The target is a DUF5666 domain-containing protein from Bacteria candidate phyla, and the sequence used here may be just one domain of it. The binder is a nanobody (VHH), numbered sequentially along its chain rather than by an antibody scheme.

Target sequence: MTNTDKWEKVEMAPTWDFEESSEMIGTFIITEDKVGPNESKMHTFDVEGSIFGVWGNTVLDDRLKQVQPGDKAKIVYVGLEKSEKSGREYKNFEVYRSKKIGKSDES

Starting nanobody: QVQLQESGGGLVQPGGSLRLSCAASGSDISSKSVGWYRQAPGKQREPVAISASDGTLTYAEPVKGRFTISRDNAQNKVYLQMNSLKPEDTAVYYCWLLDKDIFPFSWGQGTQVTVSS

Predicted starting complex, target first:
């Protein structure tokens, strides 16, 4: 047996580049917390058979609260905005969820 | 390299039950998110059940109350108990694993579930 691979290639799933394409449409899979050195949230989507991550921020995390695993969602990057409370710039997003026919959203 | 091997699929009548199993190798599942996907012919893949790294369980609405995800960390396996099966549940079921630190999303080869009278 010839085993030349003592090294496993580590590949992260790509993140969606909203600068290249401001609109992402995909099926929501999972949110992971405490990802990376900034301990941010990472939202993972299936976009036409490919897996993409979307880094969270306060705005995006809040808007995604109503998106359940399996929901088809559209995320639109609308630009940099300035927080009136902190004065810091943040990326702002709009989030749309595909409407489900015949389903009651009772919990 | 992470490898996932699903088993337990088959043909079952509506109202029946199946238990899917997924054996993982090359990665310890105990600290990672794991779950099940399914894909019916001509449709996009959809998540079915998720056991997050923090222990949170989440189910897609069509299967809530009928399917149960579980894991056996000692045997490095993931299970999907499927009860009250419907023809709409017919699909290839894949288990998956997500390591949040390096973010590889791995899928198995799938196991066919067919619900038909």
């Amino acid at each position: 047996m010839t085993n030349t691979d003592k090294w496993e290639k580590v590949e992260m799933a790509p993140t969606w580049d909203f600068e290249e394409s401001s609109e992402m449409i995909g099926t929501f899979i999972i949110t992971e917390d405490k990802v990376g050195p900034n301990e941010s949230k990472m939202h993972t989507f299936d976009v036409e058979g490919s897996i993409f991550g979307v880094w969270g921020n306060t705005v995006l995390d809040d808007r995604l609260k109503q998106v359940q695993p399996g929901d088809k969602a559209k995320i639109v990057y609308v630009g940099l905005e300035k927080s009136e409370k902190s004065g810091r710039e943040y990326k702002n997003f709009e989030v749309y969820r595909s409407k489900k026919i015949g389903k009651s959203d009772e919990s | 390299q992470v490898q996932l091997q699903e088993s337990g699929g088959g043909l079952v009548q509506p109202g029946g039950s199946l238990r899917l199993s997924c054996a993982a190798s090359g990665s310890d599942i105990s600290s990672k998110s794991v779950g099940w996907y399914r894909q019916a012919p001509g449709k996009q893949r959809e998540p079915v059940a998720i056991s997050a790294s923090d222990g949170t369980l989440t189910y897609a609405e069509p299967v809530k109350g009928r399917f149960t995800i579980s894991r056996d960390n000692a045997q490095n396996k993931v299970y999907l108990q499927m009860n009250s099966l419907k023809p709409e549940d017919t699909a290839v079921y894949y288990c998956w694993l997500l390591d949040k630190d390096i973010f590889p999303f791995s899928w198995g080869q799938g196991t066919q579930v067919t619900v038909s009278s």

The site on the target includes the strand segments K9 to A13 and T27 to E32, further strand residues such as M42, T44, D46 and I51, and loop residues including D33 to V35 and V67 to P69. Every structure and every verdict on binding here comes from computation, not experiment. The starting nanobody, which cannot be placed reliably on the target, serves as the current lead until a variant outperforms it.

We begin with S to Y at position 33 in CDR1 and I to A at position 102 in CDR3. Neither original residue has a known partner. The pair is predicted to impair binding. The pose remains uncertain, so contacts cannot explain the result.

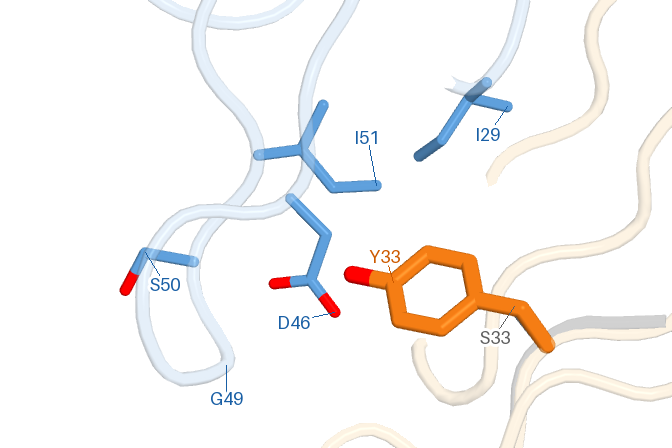
S to Y at 33 near target I29, D46 and I51, with the old binder laid onto the new pose; old side chains are gray, new ones orange and target residues blue. In every panel, a dashed line is a polar contact in that particular model; the text counts only contacts that most of the models share.

The next variant combines S to R at position 33 with F to V at position 103 in CDR3, again residues without assignable contacts. Predicted binding is weaker. Adding a charge and shrinking a hydrophobic side chain leaves the nanobody just as hard to place.

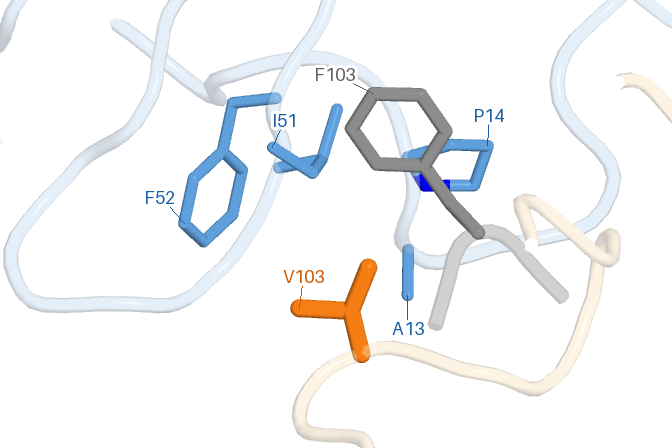
F to V at 103 near target A13, P14, I51 and F52, with the old binder laid onto the new pose.

Now take I to R at position 50 in CDR2, with F to L at position 103. What the old side chains touch is unknown. These replacements are predicted to diminish binding, and no dependable interface emerges to show why.

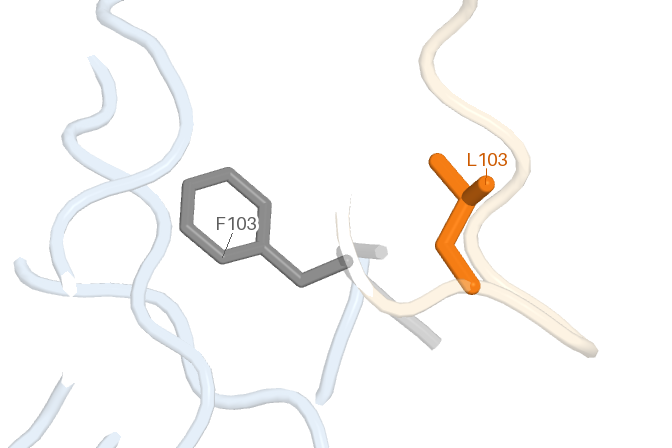
F to L at 103, with the old binder laid onto the new pose and no target residue near enough to draw.

Within CDR3, consider F to I at position 103 and F to W at position 105, where neither phenylalanine has an established partner. Predicted binding is weaker than for the start. Both positions stay hydrophobic, but the orientation is still unresolved.

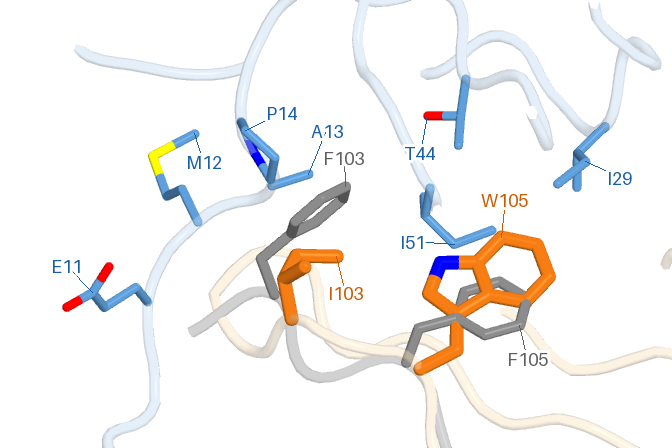
F to I at 103 and F to W at 105 near target E11 to P14, I29 and I51, with the old binder laid onto the new pose.

Another variant pairs S to I at position 33 with F to M at position 103, both still without known contacts. It is predicted to impair binding. With no trustworthy pose, we cannot tell which replacement is responsible.

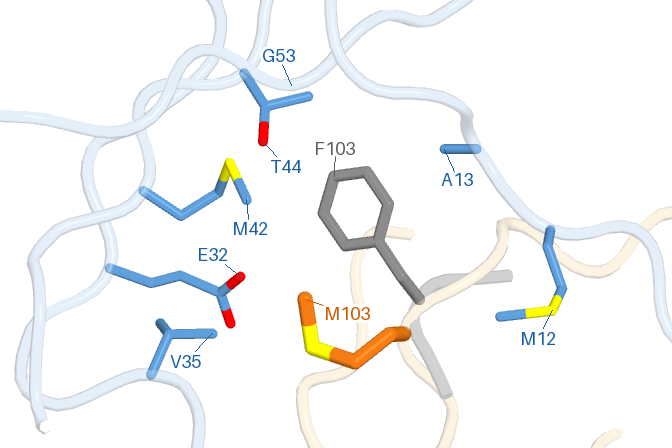
F to M at 103, with target M12, A13, M42 and T44.

Next come A to S at position 52 in CDR2 and P to R at position 104 in CDR3, neither of which has a defined partner in the start. Predicted binding is about the same. S52 grazes target I30, and R104 brushes target E8, V10 and E11, contacts probably too light to matter. The starting sequence remains the current lead.

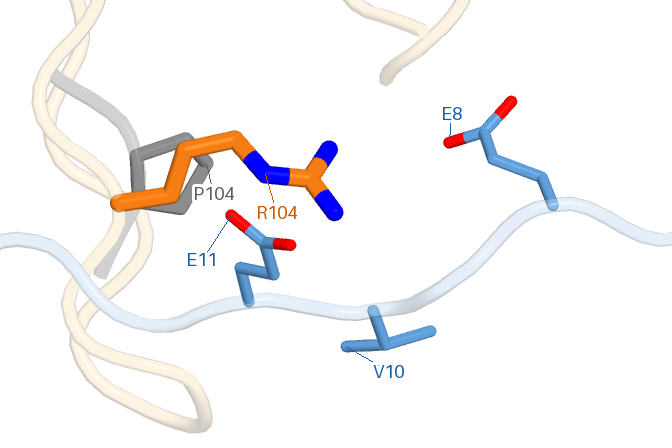
P to R at 104, with target E8, V10 and E11.

Consider a single replacement, I to N at position 50, where the isoleucine has no assignable contact. This is predicted to improve binding, and the variant becomes the current lead. N50 hydrogen-bonds to the backbone of target I29 and rests against target I30. An amide can satisfy an exposed backbone group on a strand, which isoleucine's side chain cannot, and this directional bond probably helps fix the nanobody's orientation.

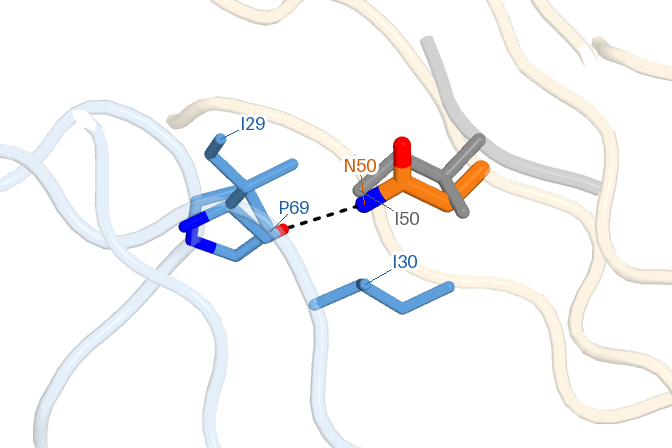
I to N at 50, with target I29, I30 and P69.

On that background we examine S to G at position 33 and T to M at position 58 in CDR2. S33 hydrogen-bonds to target E32, and T58 lies against target P69. Predicted binding is much stronger, and both replacements enter the current lead. G33 bonds to E32 through its own backbone, while M58 reaches target F28 as well as P69. Elsewhere, the backbone of binder S53 gains a hydrogen bond to E32, and binder W96 settles against target I29. Glycine may permit a closer approach while the long, flexible methionine covers more hydrophobic surface, but their contributions cannot be separated.

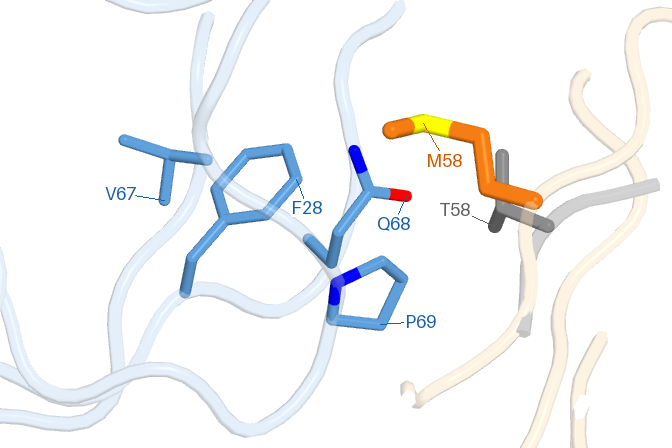
T to M at 58, with target F28, V67, Q68 and P69.

The following variant has M to S at position 58 and Y to L at position 59. M58 contacts target F28 and P69, whereas Y59 only skims target Q68 and P69. The combination is predicted to diminish binding. S58 keeps P69 but loses F28, and L59 is as peripheral as the tyrosine was. Lost hydrophobic coverage is a plausible cause, despite a new contact between binder F103 and target T44.

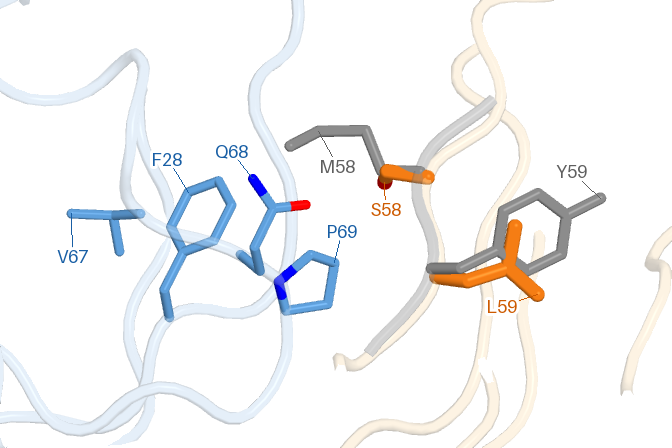
M to S at 58 and Y to L at 59, with target F28, V67, Q68 and P69.

Now take A to Y at position 52 and F to D at position 105. A52 sits lightly beside target I30, T31 and E32, and F105 presses on target I29. Predicted binding is far weaker, and the complex can no longer be modelled reliably. Tyrosine may crowd the strand, and aspartate brings a charge to a hydrophobic contact. Either could be enough.

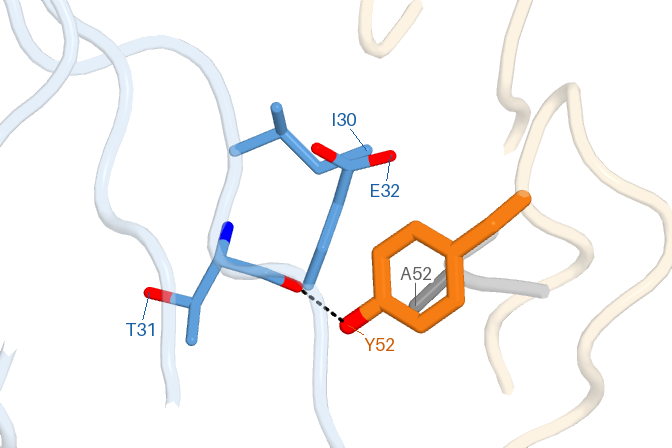
A to Y at 52, with target I30, T31 and E32.

In CDR2, we turn to A to E at position 52 and S to G at position 53. The alanine borders target I30 to E32, and the serine bonds to E32 through both backbone and side chain. These replacements are predicted to impair binding severely, leaving no dependable pose. The new glutamate may repel target E32, just as glycine removes a hydroxyl that held it.

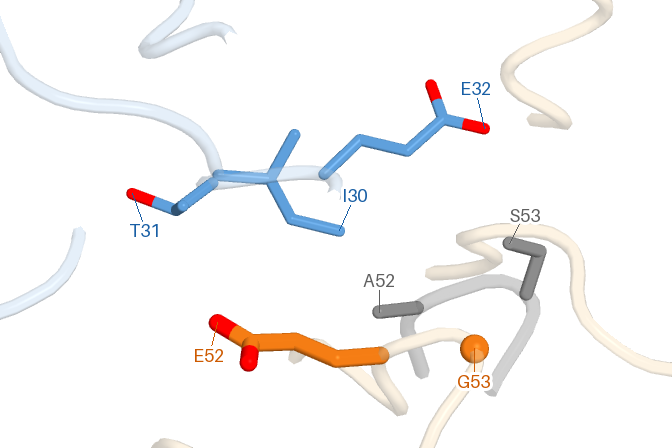
A to E at 52 and S to G at 53, with target I30, T31 and E32.

In CDR3, consider F to M at position 103 and P to Q at position 104. F103 lies against target M12, A13 and M42, and P104 against target V10. The pair is predicted to boost binding and joins the current lead. M103 still contacts A13 and M42 and adds a backbone-to-backbone hydrogen bond with A13, while Q104 covers V10 and M12. Binder F105 now pairs its backbone with that of target E11. Binder R45 gains a salt bridge to E11, though it also approaches the like-charged target K9.

Proline restricts the backbone and lacks an amide hydrogen, so removing it may let CDR3 align with the target strand. That remains an inference, since the replacements arrive together. Methionine at 103 also appeared in an earlier variant with weaker predicted binding, so its context seems to matter.

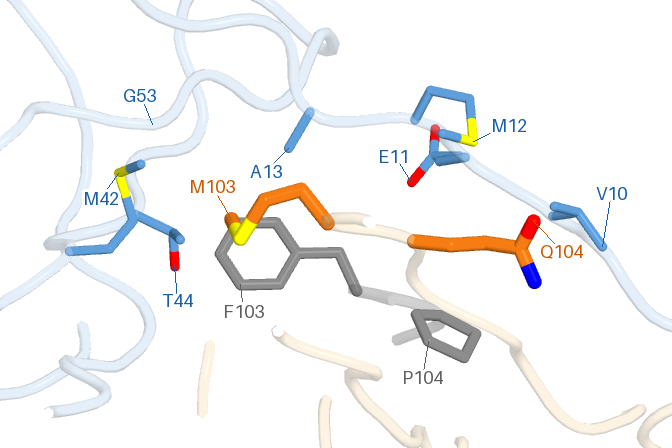
F to M at 103 and P to Q at 104, with target V10 to A13, M42 and T44.

Next are M to Y at position 58 and W to M at position 96 in CDR3. M58 now touches target F28, Q68 and P69, and W96 covers target I29 and I30. Predicted binding is much weaker. Y58 contacts target F28, I30, T31 and P69 and hydrogen-bonds to the T31 backbone, but M96 finds no stable partner. Binder P47 also loses target T27, and binder W107 loses its hydrogen bond to target E11. Losing the broad indole ring may be costly, or tyrosine may shift the fit. Extra contacts at one position need not make a better interface.

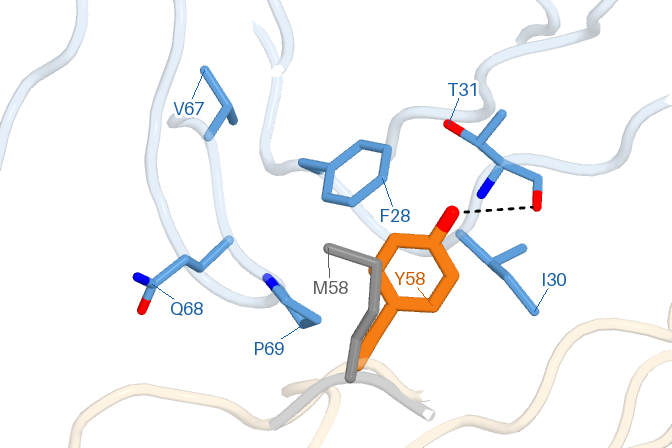
M to Y at 58, with target F28, I30, T31, Q68 and P69.

Then comes T to K at position 56, a CDR2 residue with no persistent target contact. Predicted binding is essentially unchanged, and the current lead keeps threonine. K56 approaches the like-charged target K41, while binder W107 picks up a contact with target I51. A flexible lysine at the margin can probably escape much of that repulsion.

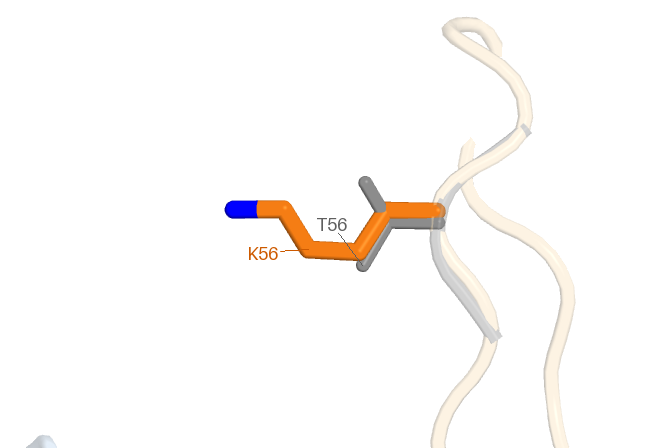
T to K at 56, with no target residue near enough to draw.

Another variant combines N to D at position 50 with M to Y at position 58. N50 bonds to the backbone of target I29 and touches I30, while M58 rests on target F28, Q68 and P69. This is predicted to diminish binding sharply, and the pose becomes uncertain. Aspartate resembles asparagine in shape but is charged and cannot donate a side-chain hydrogen bond, so it may leave the I29 backbone unsatisfied. Tyrosine at 58, present in another large predicted loss, could share the blame.

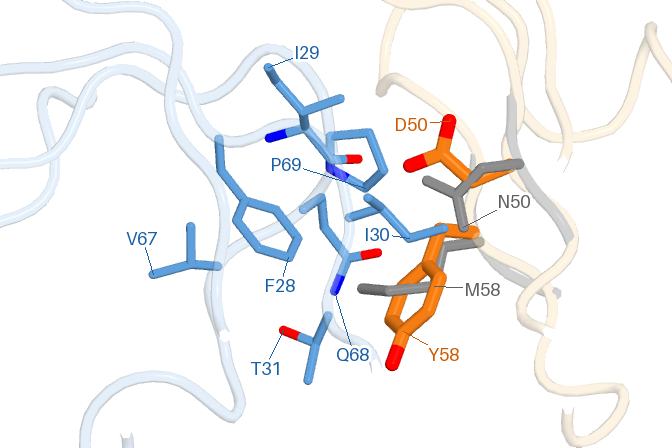
N to D at 50 and M to Y at 58 near target F28 to T31 and P69, with the variant laid onto the earlier design's pose.

Now consider S to R at position 53 and F to E at position 105. S53 hydrogen-bonds to target E32. F105 pairs with the backbone of target E11 and nestles against target I29, T44 and I51. Predicted binding is far weaker, with no credible pose. Arginine complements E32 in charge but may be too long for serine's place. Glutamate at 105, like aspartate before it, probably suits this largely nonpolar patch poorly.

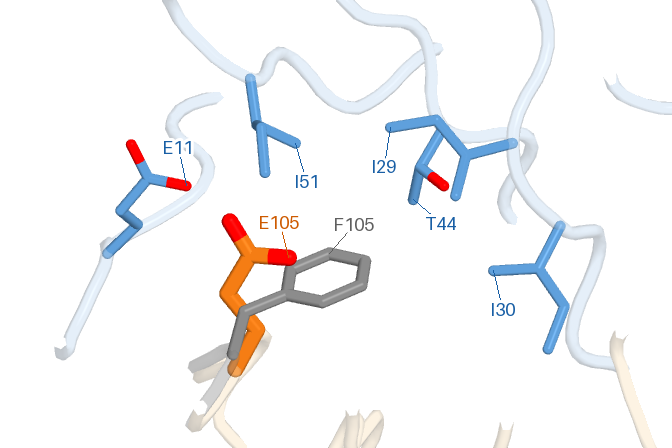
F to E at 105 near target E11, I29, T44 and I51, with the variant laid onto the earlier design's pose.

We also examine A to S at position 52 on its own, where alanine makes glancing contact with target I30, T31 and E32. Predicted binding holds about level, so alanine stays. Serine skims the same residues, suggesting that the hydroxyl fits but has nothing useful to do.

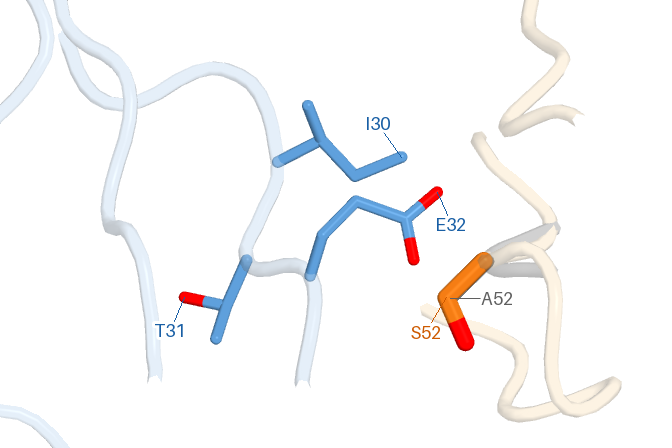
A to S at 52, with target I30, T31 and E32.

Take M to F at position 58 together with M to V at position 103. M58 touches target F28, Q68 and P69, and M103 touches target A13 and M42 while bonding to the A13 backbone. The pair is predicted to impair binding greatly. F58 contacts target I30 and P69 but gives up F28 and Q68. V103 keeps methionine's contacts, yet binder Q104 loses target M12, and binder R45 moves away from both its salt-bridge partner, target E11, and the unfavorable K9. A rigid ring at 58 or a branched residue at 103 may shift how the nanobody sits.

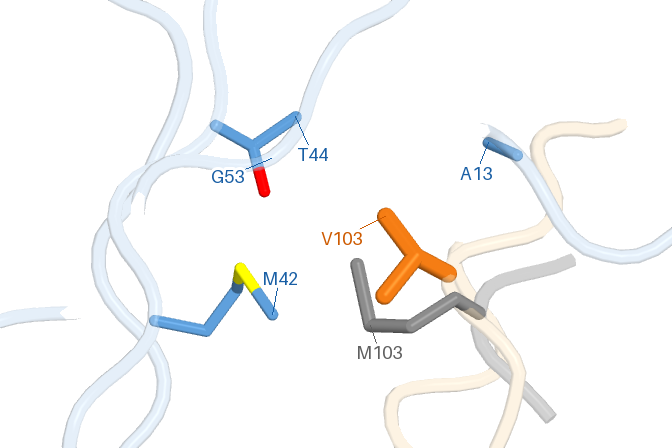
M to V at 103, with target A13, M42, T44 and G53.

Next we have G to N at position 33 and S to W at position 106 in CDR3. The G33 backbone bonds to target E32, and S106 brushes target E8 and K9. Predicted binding is much weaker, and the nanobody cannot be placed with confidence. Both replacements add bulk close to the target, so crowding at either is a reasonable guess.

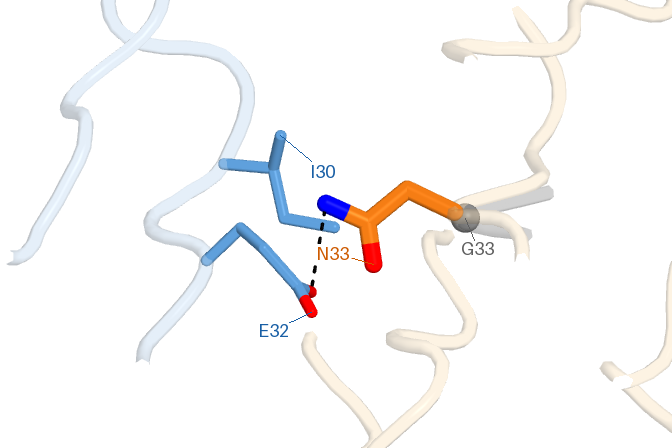
G to N at 33, with target I30 and E32.

The best design overall carries I to N at 50, S to G at 33, T to M at 58, F to M at 103 and P to Q at 104. Its predicted binding is far stronger than that of the start, and its interface is modelled with confidence.

Final nanobody: QVQLQESGGGLVQPGGSLRLSCAASGSDISSKGVGWYRQAPGKQREPVANSASDGTLMYAEPVKGRFTISRDNAQNKVYLQMNSLKPEDTAVYYCWLLDKDIMQFSWGQGTQVTVSS

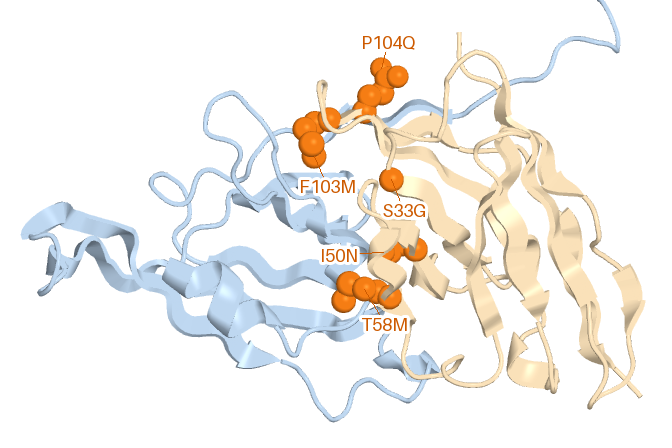
The whole final complex, with the target pale blue, the binder pale orange and the side chains that differ from the start as orange spheres.

The predictions favor a binder that combines backbone hydrogen bonds with hydrophobic coverage. Along target T27 to E32, they favor a neutral amide at binder position 50 to bond to the I29 backbone, the only gain traced to a single replacement. Around target E32 they favor small residues: glycine at 33, alanine or serine at 52, and serine at 53. Flexible methionine at 58 suits target F28, Q68 and P69, while binder W96 and F105 cover target I29 and its neighbors with aromatic rings.

Along target K9 to A13, the models favor a binder that pairs backbone to backbone through M103, F105 and W107, with glutamine in place of proline at 104. The framework helps too, with binder R45 forming salt bridges to target E11 and D46, and binder Y37 resting on target I29.

The predictions argue against acidic residues at binder positions 50, 52 and 105, added bulk at 33, 52, 53 and 106, a short or aromatic side chain at 58, and loss of the tryptophan at 96. These cautions come from paired replacements, so each is tentative. What the models most consistently favor is a close fit to the target's strands, with polar groups meeting its backbone and nonpolar side chains covering its hydrophobic patches.